# Side-chain substitutions in a minibinder against a DUF1934 protein

The target was a DUF1934 domain-containing protein from *Lactococcus termiticola*: MLDSKEEELIHNEFDGTFKKLSQGSALNYVNEEGEKVLLKFDESGLSMSRYTAEGALVMRFNRDLETQMKFPGLGPLELLTDQYHLDEARGLLSVHYRLAQKGQAFSSYQLNIHWGEQNV

The starting design was a 67-residue minibinder: MRIRISATEHLRFLSRVEDEEILALAVAFALLFFSPGRGGGKSRISRRFRSLFRRARPFLRRRLRRQ

Predicted complex (target, then binder):
């Protein structure tokens, strides 16, 4: 039996905006560093963009395709989406994915994004 | 509008992963989720990733300048 441990890595809350696009939807917010963050998503995938003073950082998830991130001095980091659930009416996007390198997965994560009116 | 973002890890065998893979993990999360808090209490990040983020920060600056 594997020693499986669930650990919350990050929990952040922001005030932001939601907008329907011709293809999909977008969420915008400003992080604690004062940087604009754009989340664009549709039924097939999610892209997350962080606009820093030195440039844009982008991470992509796709329910049907492997995506990658490249870093100087490292081999590509592979992102494997195992489950992708979008419930726009409830303002919920849940992504289960694995990180891998050279075809070897070494960790798995659940990303949850929820948006809606601020109440209670 | 309120936007809530959380990420949870199911740890699998990180002790078998080379340092560069751990750095890539920290970079991926630092790029999208981590924002150094001002002590407000609304943002939480594990001590493990906070430590990795500090190690990754100079590397992130080099990557950004190449874009």
């Amino acid at each position: 039996m594997l020693d499986s441990k669930e650990e919350e890595l990050i929990h952040n809350e922001f005030d932001g905006t939601f907008k329907k696009l011709s293809q999909g939807s977008a969420l915008n917010y400003v992080n604690e560093e004062g940087e604009k963050v754009l989340l664009k998503f549709d039924e097939s995938g999610l892209s997350m963009s962080r606009y820093t003073a030195e440039g844009a950082l982008v991470m992509r998830f796709n329910r049907d395709l492997e995506t990658q991130m490249k870093f100087p001095g490292l081999g590509p980091l592979e992102l494997l989406t195992d489950q992708y659930h979008l419930d726009e009416a409830r303002g919920l996007l849940s992504v289960h994915y694995r990180l891998a390198q050279k075809g070897q997965a070494f960790s798995s994560y659940q990303l949850n994004i929820h948006w809606g009116e601020q109440n209670v | 509008m309120r936007i809530r973002i959380s990420a949870t890890e199911h740890l699998r065998f990180l002790s078998r992963v080379e340092d560069e893979e751990i750095l890539a993990l920290a970079v991926a999360f630092a790029l999208l989720f981590f924002s150094p808090g001002r002590g407000g209490g609304k943002s939480r990040i594990s001590r493990r990733f906070r430590s990795l983020f500090r190690r990754a920060r100079p590397f992130l600056r080099r990557r950004l300048r190449r874009q």

The site lay largely on target strands. The binder's first strand ran between target segments Glu7–Gly16 and Ser108–Gly116, pairing with both backbones, while its second paired around target His11. Its helices met hydrophobic target residues including Leu9, Met48 and Phe71.

All structures and binding changes were computed, and none was measured experimentally. Each candidate was compared with the parent sequence, the best design up to that point.

## 1. R12E, F29Y, F33E and R44H

This variant was predicted to be a weaker binder than the parent sequence and yielded no reliable complex. Binder Phe33 had rested on target Ile10 and Met48, an unfavourable setting for a carboxylate, and binder Arg44 had formed a salt bridge with target Glu8. Either substitution could have been responsible.

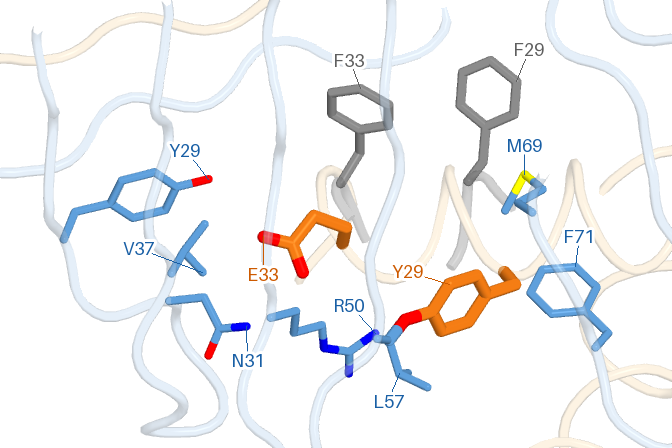
F33E and F29Y near target Arg50, Leu57, Met69 and Phe71, with old side chains gray, new ones orange and target residues blue. The close-ups each come from a single predicted structure, whose polar contacts are dashed; a bond that most other predictions lack is treated as absent in the text.

## 2. E9I, R12A, E21D and F29V

Grafting these substitutions onto the parent sequence left its predicted grip essentially unchanged. In the first strand, binder Ile9 removed a like-charge approach to target Glu7 while still touching target Leu9 and Tyr109. The pose shifted, and helical binder Val29 met target Met69, Phe71 and Leu99, without net benefit.

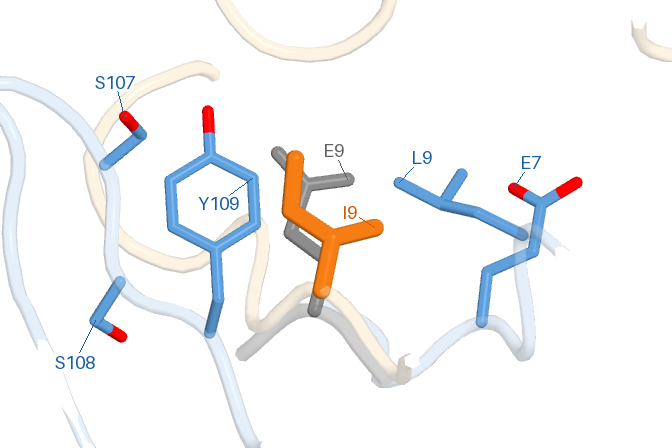
E9I beside target Glu7, Leu9 and Tyr109.

## 3. R4I, A7F and E9P

This first-strand variant was predicted to perform on par with the parent sequence. Binder Ile4 gave up the arginine's salt bridge to target Glu13, and binder Pro9, lacking an amide hydrogen, lost the backbone bond to target Glu7. In the shifted pose, binder Phe7 lay against target Ile10 and Tyr109, perhaps compensating.

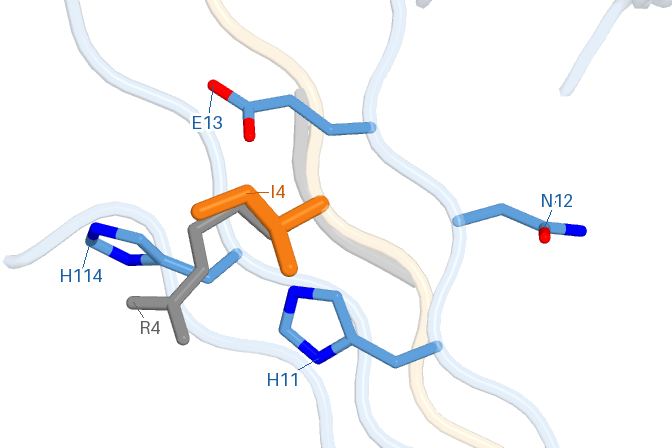
R4I beside target Glu13 and His114.

## 4. E21D and R61A

Predicted affinity following E21D and R61A turned out about the same. Both helical positions were peripheral: binder residue 21 only grazed target Gln101 and Phe106 as either acid, and binder Ala61 lost a marginal contact with target Glu54.

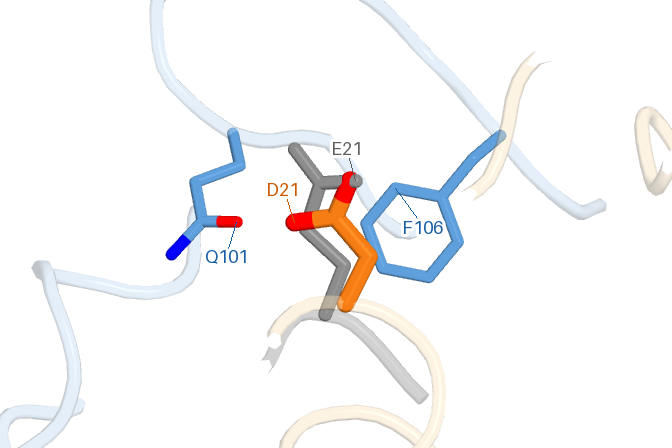
E21D near target Gln101 and Phe106.

## 5. M1F and L25H

With M1F and L25H, computed affinity was roughly maintained. At the binder's terminus, Phe1 extended the methionine's contacts to target Thr17 and Glu117. In the first helix, binder His25 hydrogen-bonded to target Tyr109, which leucine had only brushed. The added contacts brought no clear advantage, and the starting design remained the parent sequence.

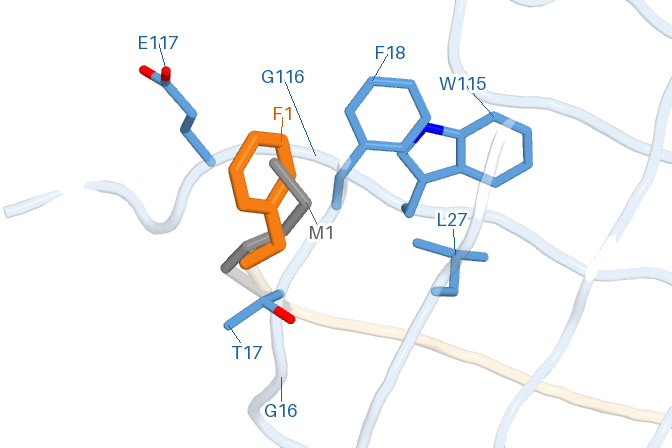
M1F among target Thr17, Phe18, Trp115 and Glu117.

## 6. R4K, K42R and S43T

This mutant was expected to bind more avidly and became the parent sequence. Binder Lys4 lost the salt bridge to target Glu13, but binder Arg42, just before the second strand, gained a backbone bond to that residue. Binder Thr43 kept serine's hydrogen bonds to target Asn12 and Glu32. Longer pairing and threonine's preference for strands may both have helped.

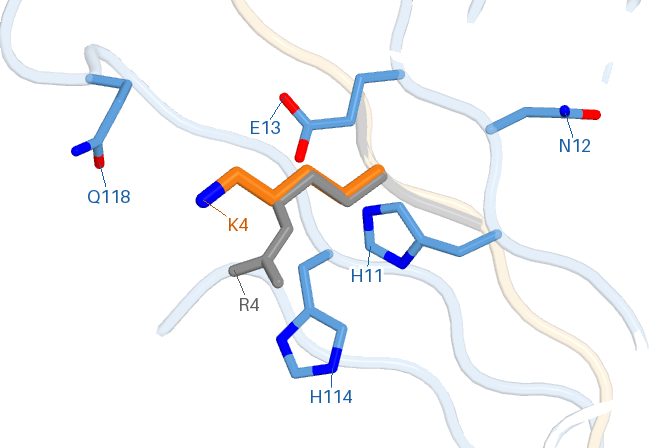
R4K beside target Glu13 and His114.

## 7. E9P, T43S, F59I and R63A

Set against the new parent sequence, this variant was a weaker predicted binder. Binder Pro9 again forfeited the backbone bond to target Glu7, while Ala63, in the binder's second helix, lost arginine's contacts with target Lys70, Phe71 and Pro72. Binder Ser43 kept its hydrogen bonds, and residue 59 made no lasting contact. Since candidate 3 had tolerated proline, that substitution need not have been the cause.

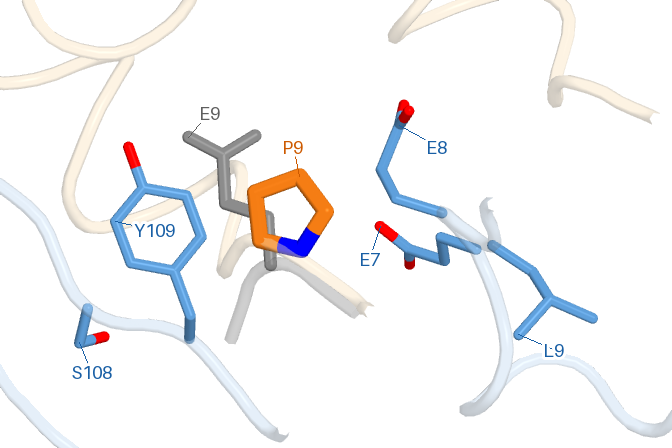
E9P among target Glu7, Glu8 and Tyr109.

## 8. E9R and F13M

Introducing E9R and F13M loosened the predicted grip, and no dependable pose emerged. Arginine at binder position 9 might have complemented target Glu7, but would also have placed a long, charged chain by target Leu9 and Tyr109. Methionine replaced the binder ring that had rested on target Phe106. The effects could not be separated.

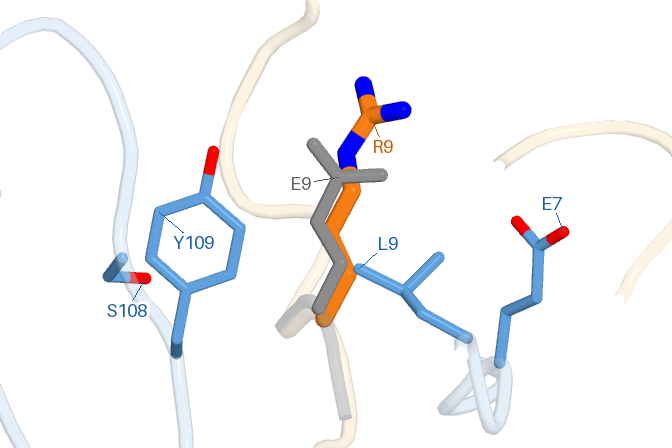
E9R near target Glu7, Leu9 and Tyr109.

## 9. K4V, E9L, H10S and A30I

This variant performed better in the prediction and became the parent sequence. The first strand slid by about two residues: binder Val4 paired with target Gly116 instead of His114, and binder Ser10 with target Gln110 instead of Ser108. Binder Leu9 sat against target Tyr97, Tyr109 and Leu111, away from the acidic Glu7, while helical Ile30 made little contact. A hydrophobic side chain plausibly suited this new setting, although no substitution was tested alone.

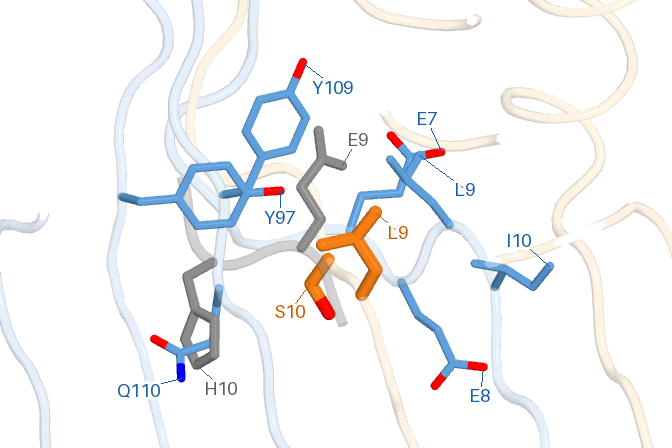
E9L and H10S near target Tyr97, Tyr109 and Gln110, with the old binder laid onto the new pose.

## 10. R16M, F49W and R63M

Computed affinity following these substitutions was lower. In the second helix, binder Trp49 kept phenylalanine's contact with target Leu9 but not Ile10, and binder Met63 lost arginine's hold on target Gly73 and Leu74. Binder residue 16 stayed unengaged. Backbone bonds from the first strand also disappeared, perhaps because the larger ring disturbed nearby pairing.

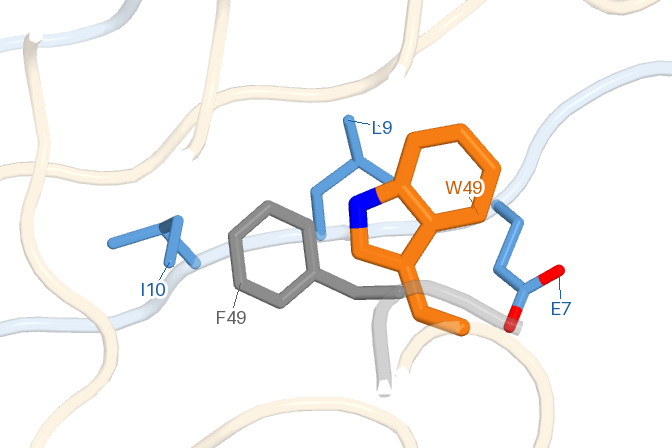
F49W beside target Leu9 and Ile10.

## 11. L11Y and T43S

With L11Y and T43S, predicted affinity worsened. Binder Leu11 had packed against target Leu9 and Tyr109 and paired with target Glu7. Tyrosine lost these contacts and paired with target Ser108 in a shifted pose. Because binder Ser43 preserved its hydrogen bonds, the bulky ring was the likelier cause.

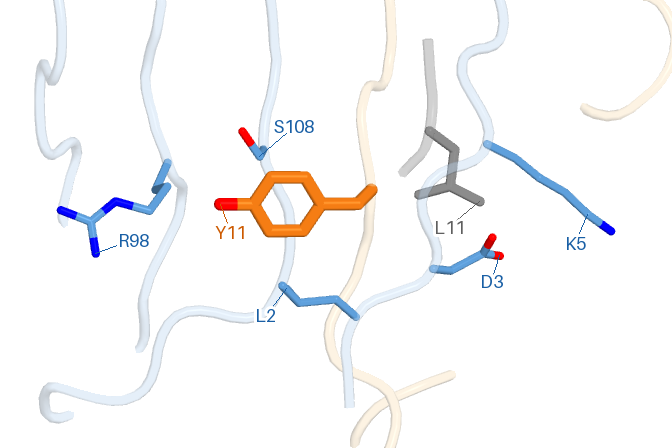
L11Y near target Lys5 and Ser108, with the old binder laid onto the new pose.

## 12. F13D and R38D

This mutant was predicted to bind more avidly, and both substitutions were carried forward. Binder Asp13, in the first strand, hydrogen-bonded to target Ser108, where phenylalanine had paired only through its backbone. Binder Asp38, in a loop, lost a faint contact with target Glu32. A polar residue may have suited the serine neighbour, but an accompanying shift in pose obscured the cause.

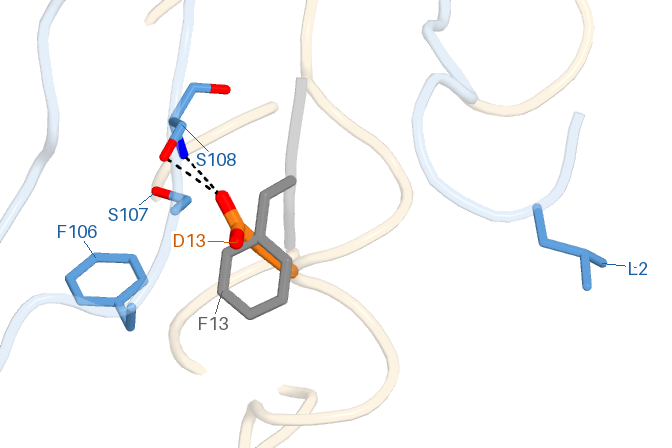
F13D near target Phe106, Ser107 and Ser108.

## 13. A26S and A28Y

This first-helix variant was a stronger predicted binder and became the parent sequence. Binder Tyr28 reached target Phe71, where alanine had made no lasting contact, whereas binder Ser26 gave up alanine's packing against target Phe71 and Phe106. The aromatic contact may have contributed, although the pose also moved, restoring the backbone bond between binder Ile3 and target Gly16.

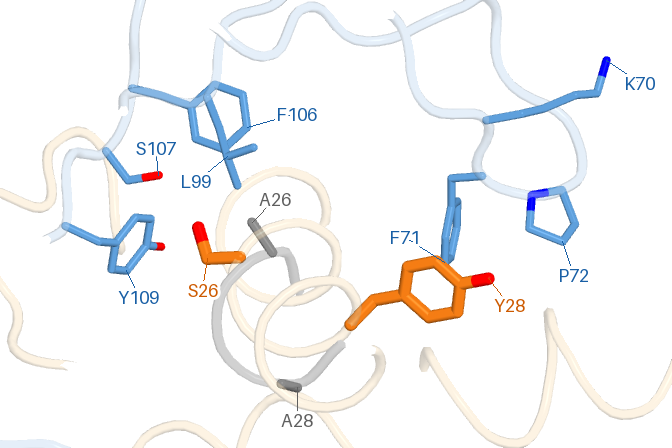
A26S and A28Y near target Phe71, Phe106 and Tyr109.

## 14. L11V and R44T

Grafting L11V and R44T onto the parent sequence greatly loosened its predicted grip. Binder Val11 retained leucine's partners. Binder Thr44, in the second strand, kept its backbone bond to target His11 but lost both packing there and the salt bridge to target Glu8, suggesting that arginine mattered. Binder Ser15 also lost its bonds to target Phe106.

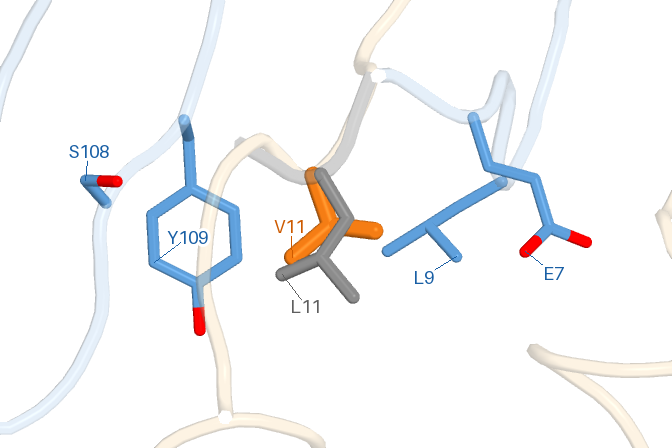
L11V among target Glu7, Leu9 and Tyr109.

## 15. S10E and Y28F

This variant was predicted to perform far worse than the parent sequence. Binder Glu10 stayed paired with target Gln110 but brought a negative charge near target Glu6, alongside Glu7 and Glu8. Binder Phe28 still met target Phe71, so repulsion was the more plausible explanation, although the missing hydroxyl could not be excluded.

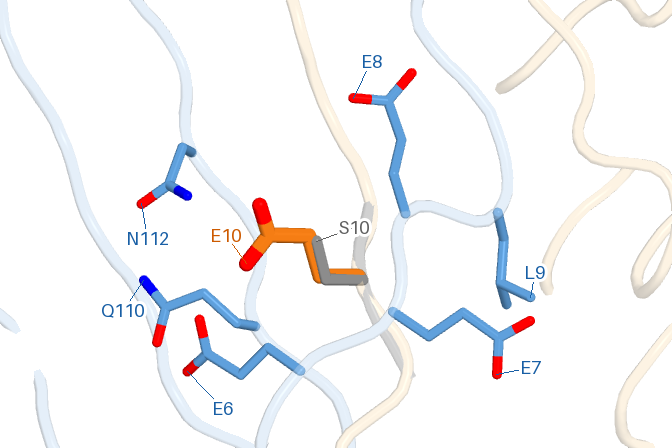
S10E beside target Glu6, Glu7, Glu8 and Gln110.

## 16. R2S, L11F and R63K

Predicted affinity following these substitutions turned out lower. Binder Ser2 lost arginine's hydrogen bond to target Gln118, and binder Phe11 touched target Leu9 but no longer Tyr109. Binder Lys63 still met target Phe71. As in candidate 11, an aromatic ring appeared to fit position 11 less well than leucine.

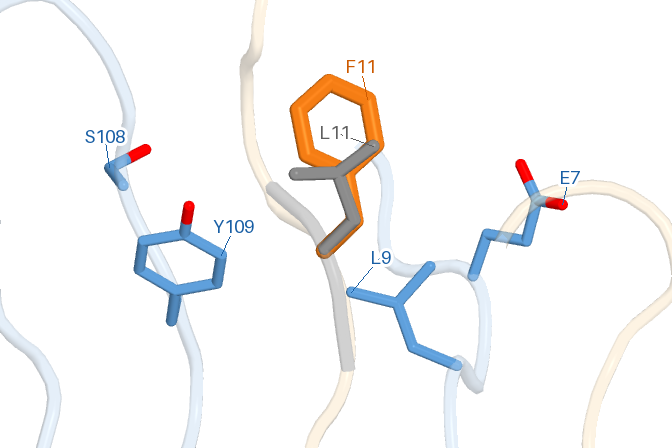
L11F among target Glu7, Leu9 and Tyr109.

## 17. A7V, L11A, R48L and Q67E

With these substitutions, computed affinity worsened sharply. Binder Ala11 lost leucine's packing on target Leu9 and Tyr109, and helical Leu48 lost the salt bridge to target Glu7. The first strand slipped, pairing binder Val7 with target Leu9 and Ile10 instead of Asn12, while terminal Glu67 hardly reached the target. Hydrophobic and electrostatic losses may have combined.

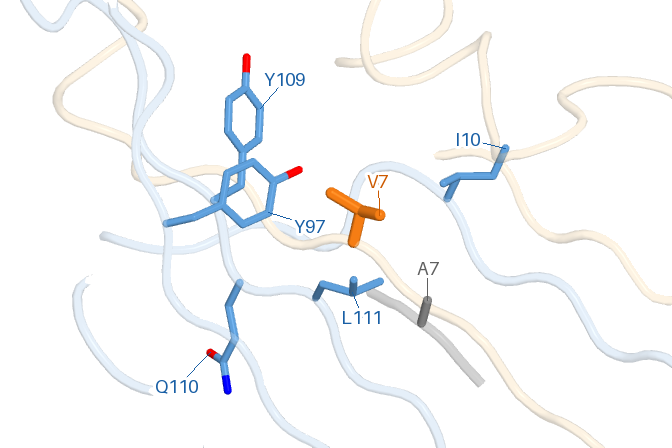
A7V near target Ile10 and Tyr109, with the old binder laid onto the new pose.

## 18. F34L and R44Y

This mutant was expected to bind far less avidly. Binder Leu34, following the first helix, kept phenylalanine's contact with target Ile10 but lost Asn12 and Leu111. Binder Tyr44 lay against target Glu8 but could not form arginine's salt bridge. Both losses were credible causes.

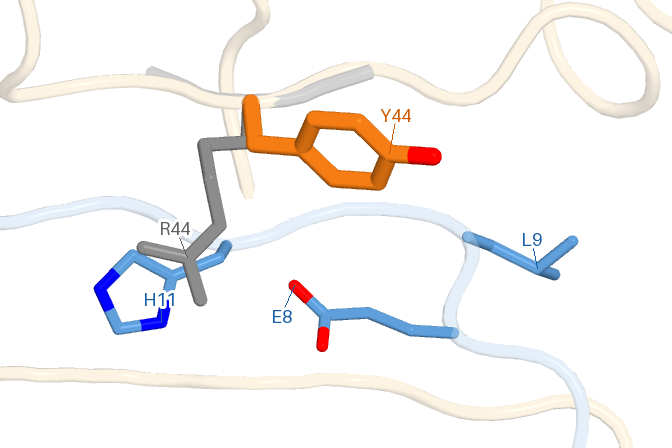
R44Y beside target Glu8 and His11.

## The design and its interface

Candidate 13 was the best overall, with a confidently modelled interface and far better predicted binding than the starting design: MRIVISATLSLRDLSRVEDEEILALSVYFILLFFSPGDGGGRTRISRRFRSLFRRARPFLRRRLRRQ

It combined R4V, E9L, H10S, F13D, A26S, A28Y, A30I, R38D, K42R and S43T.

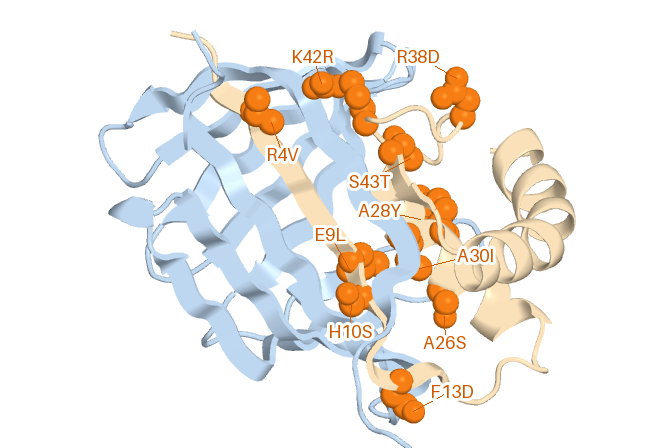
The final complex, with the target pale blue, the binder pale orange and side chains differing from the start as orange spheres.

The predictions favoured a first strand paired with the target on both sides, carrying Leu9 against target Tyr97, Tyr109 and Leu111, and Leu11 against target Leu9 and Tyr109. Every candidate with a smaller or aromatic replacement for binder Leu11 fared worse, though always alongside other substitutions. Polar Ser10 and Asp13 were favoured along this strand. Beyond it, binder Tyr28 and Phe29 met target Phe71, Phe33 covered target Met48 and Leu111, and Phe34 and Phe49 rested on target Ile10 and Leu9, respectively.

Along the acidic target strand, the predictions favoured binder Arg42, Arg44 and Arg48 opposite target Glu13, Glu8 and Glu7, respectively, with binder Thr43 bonding to target Asn12 and Glu32. They argued against removing the charge at binder position 44, placing an acid at position 10, or introducing charge into the hydrophobic contact at position 33.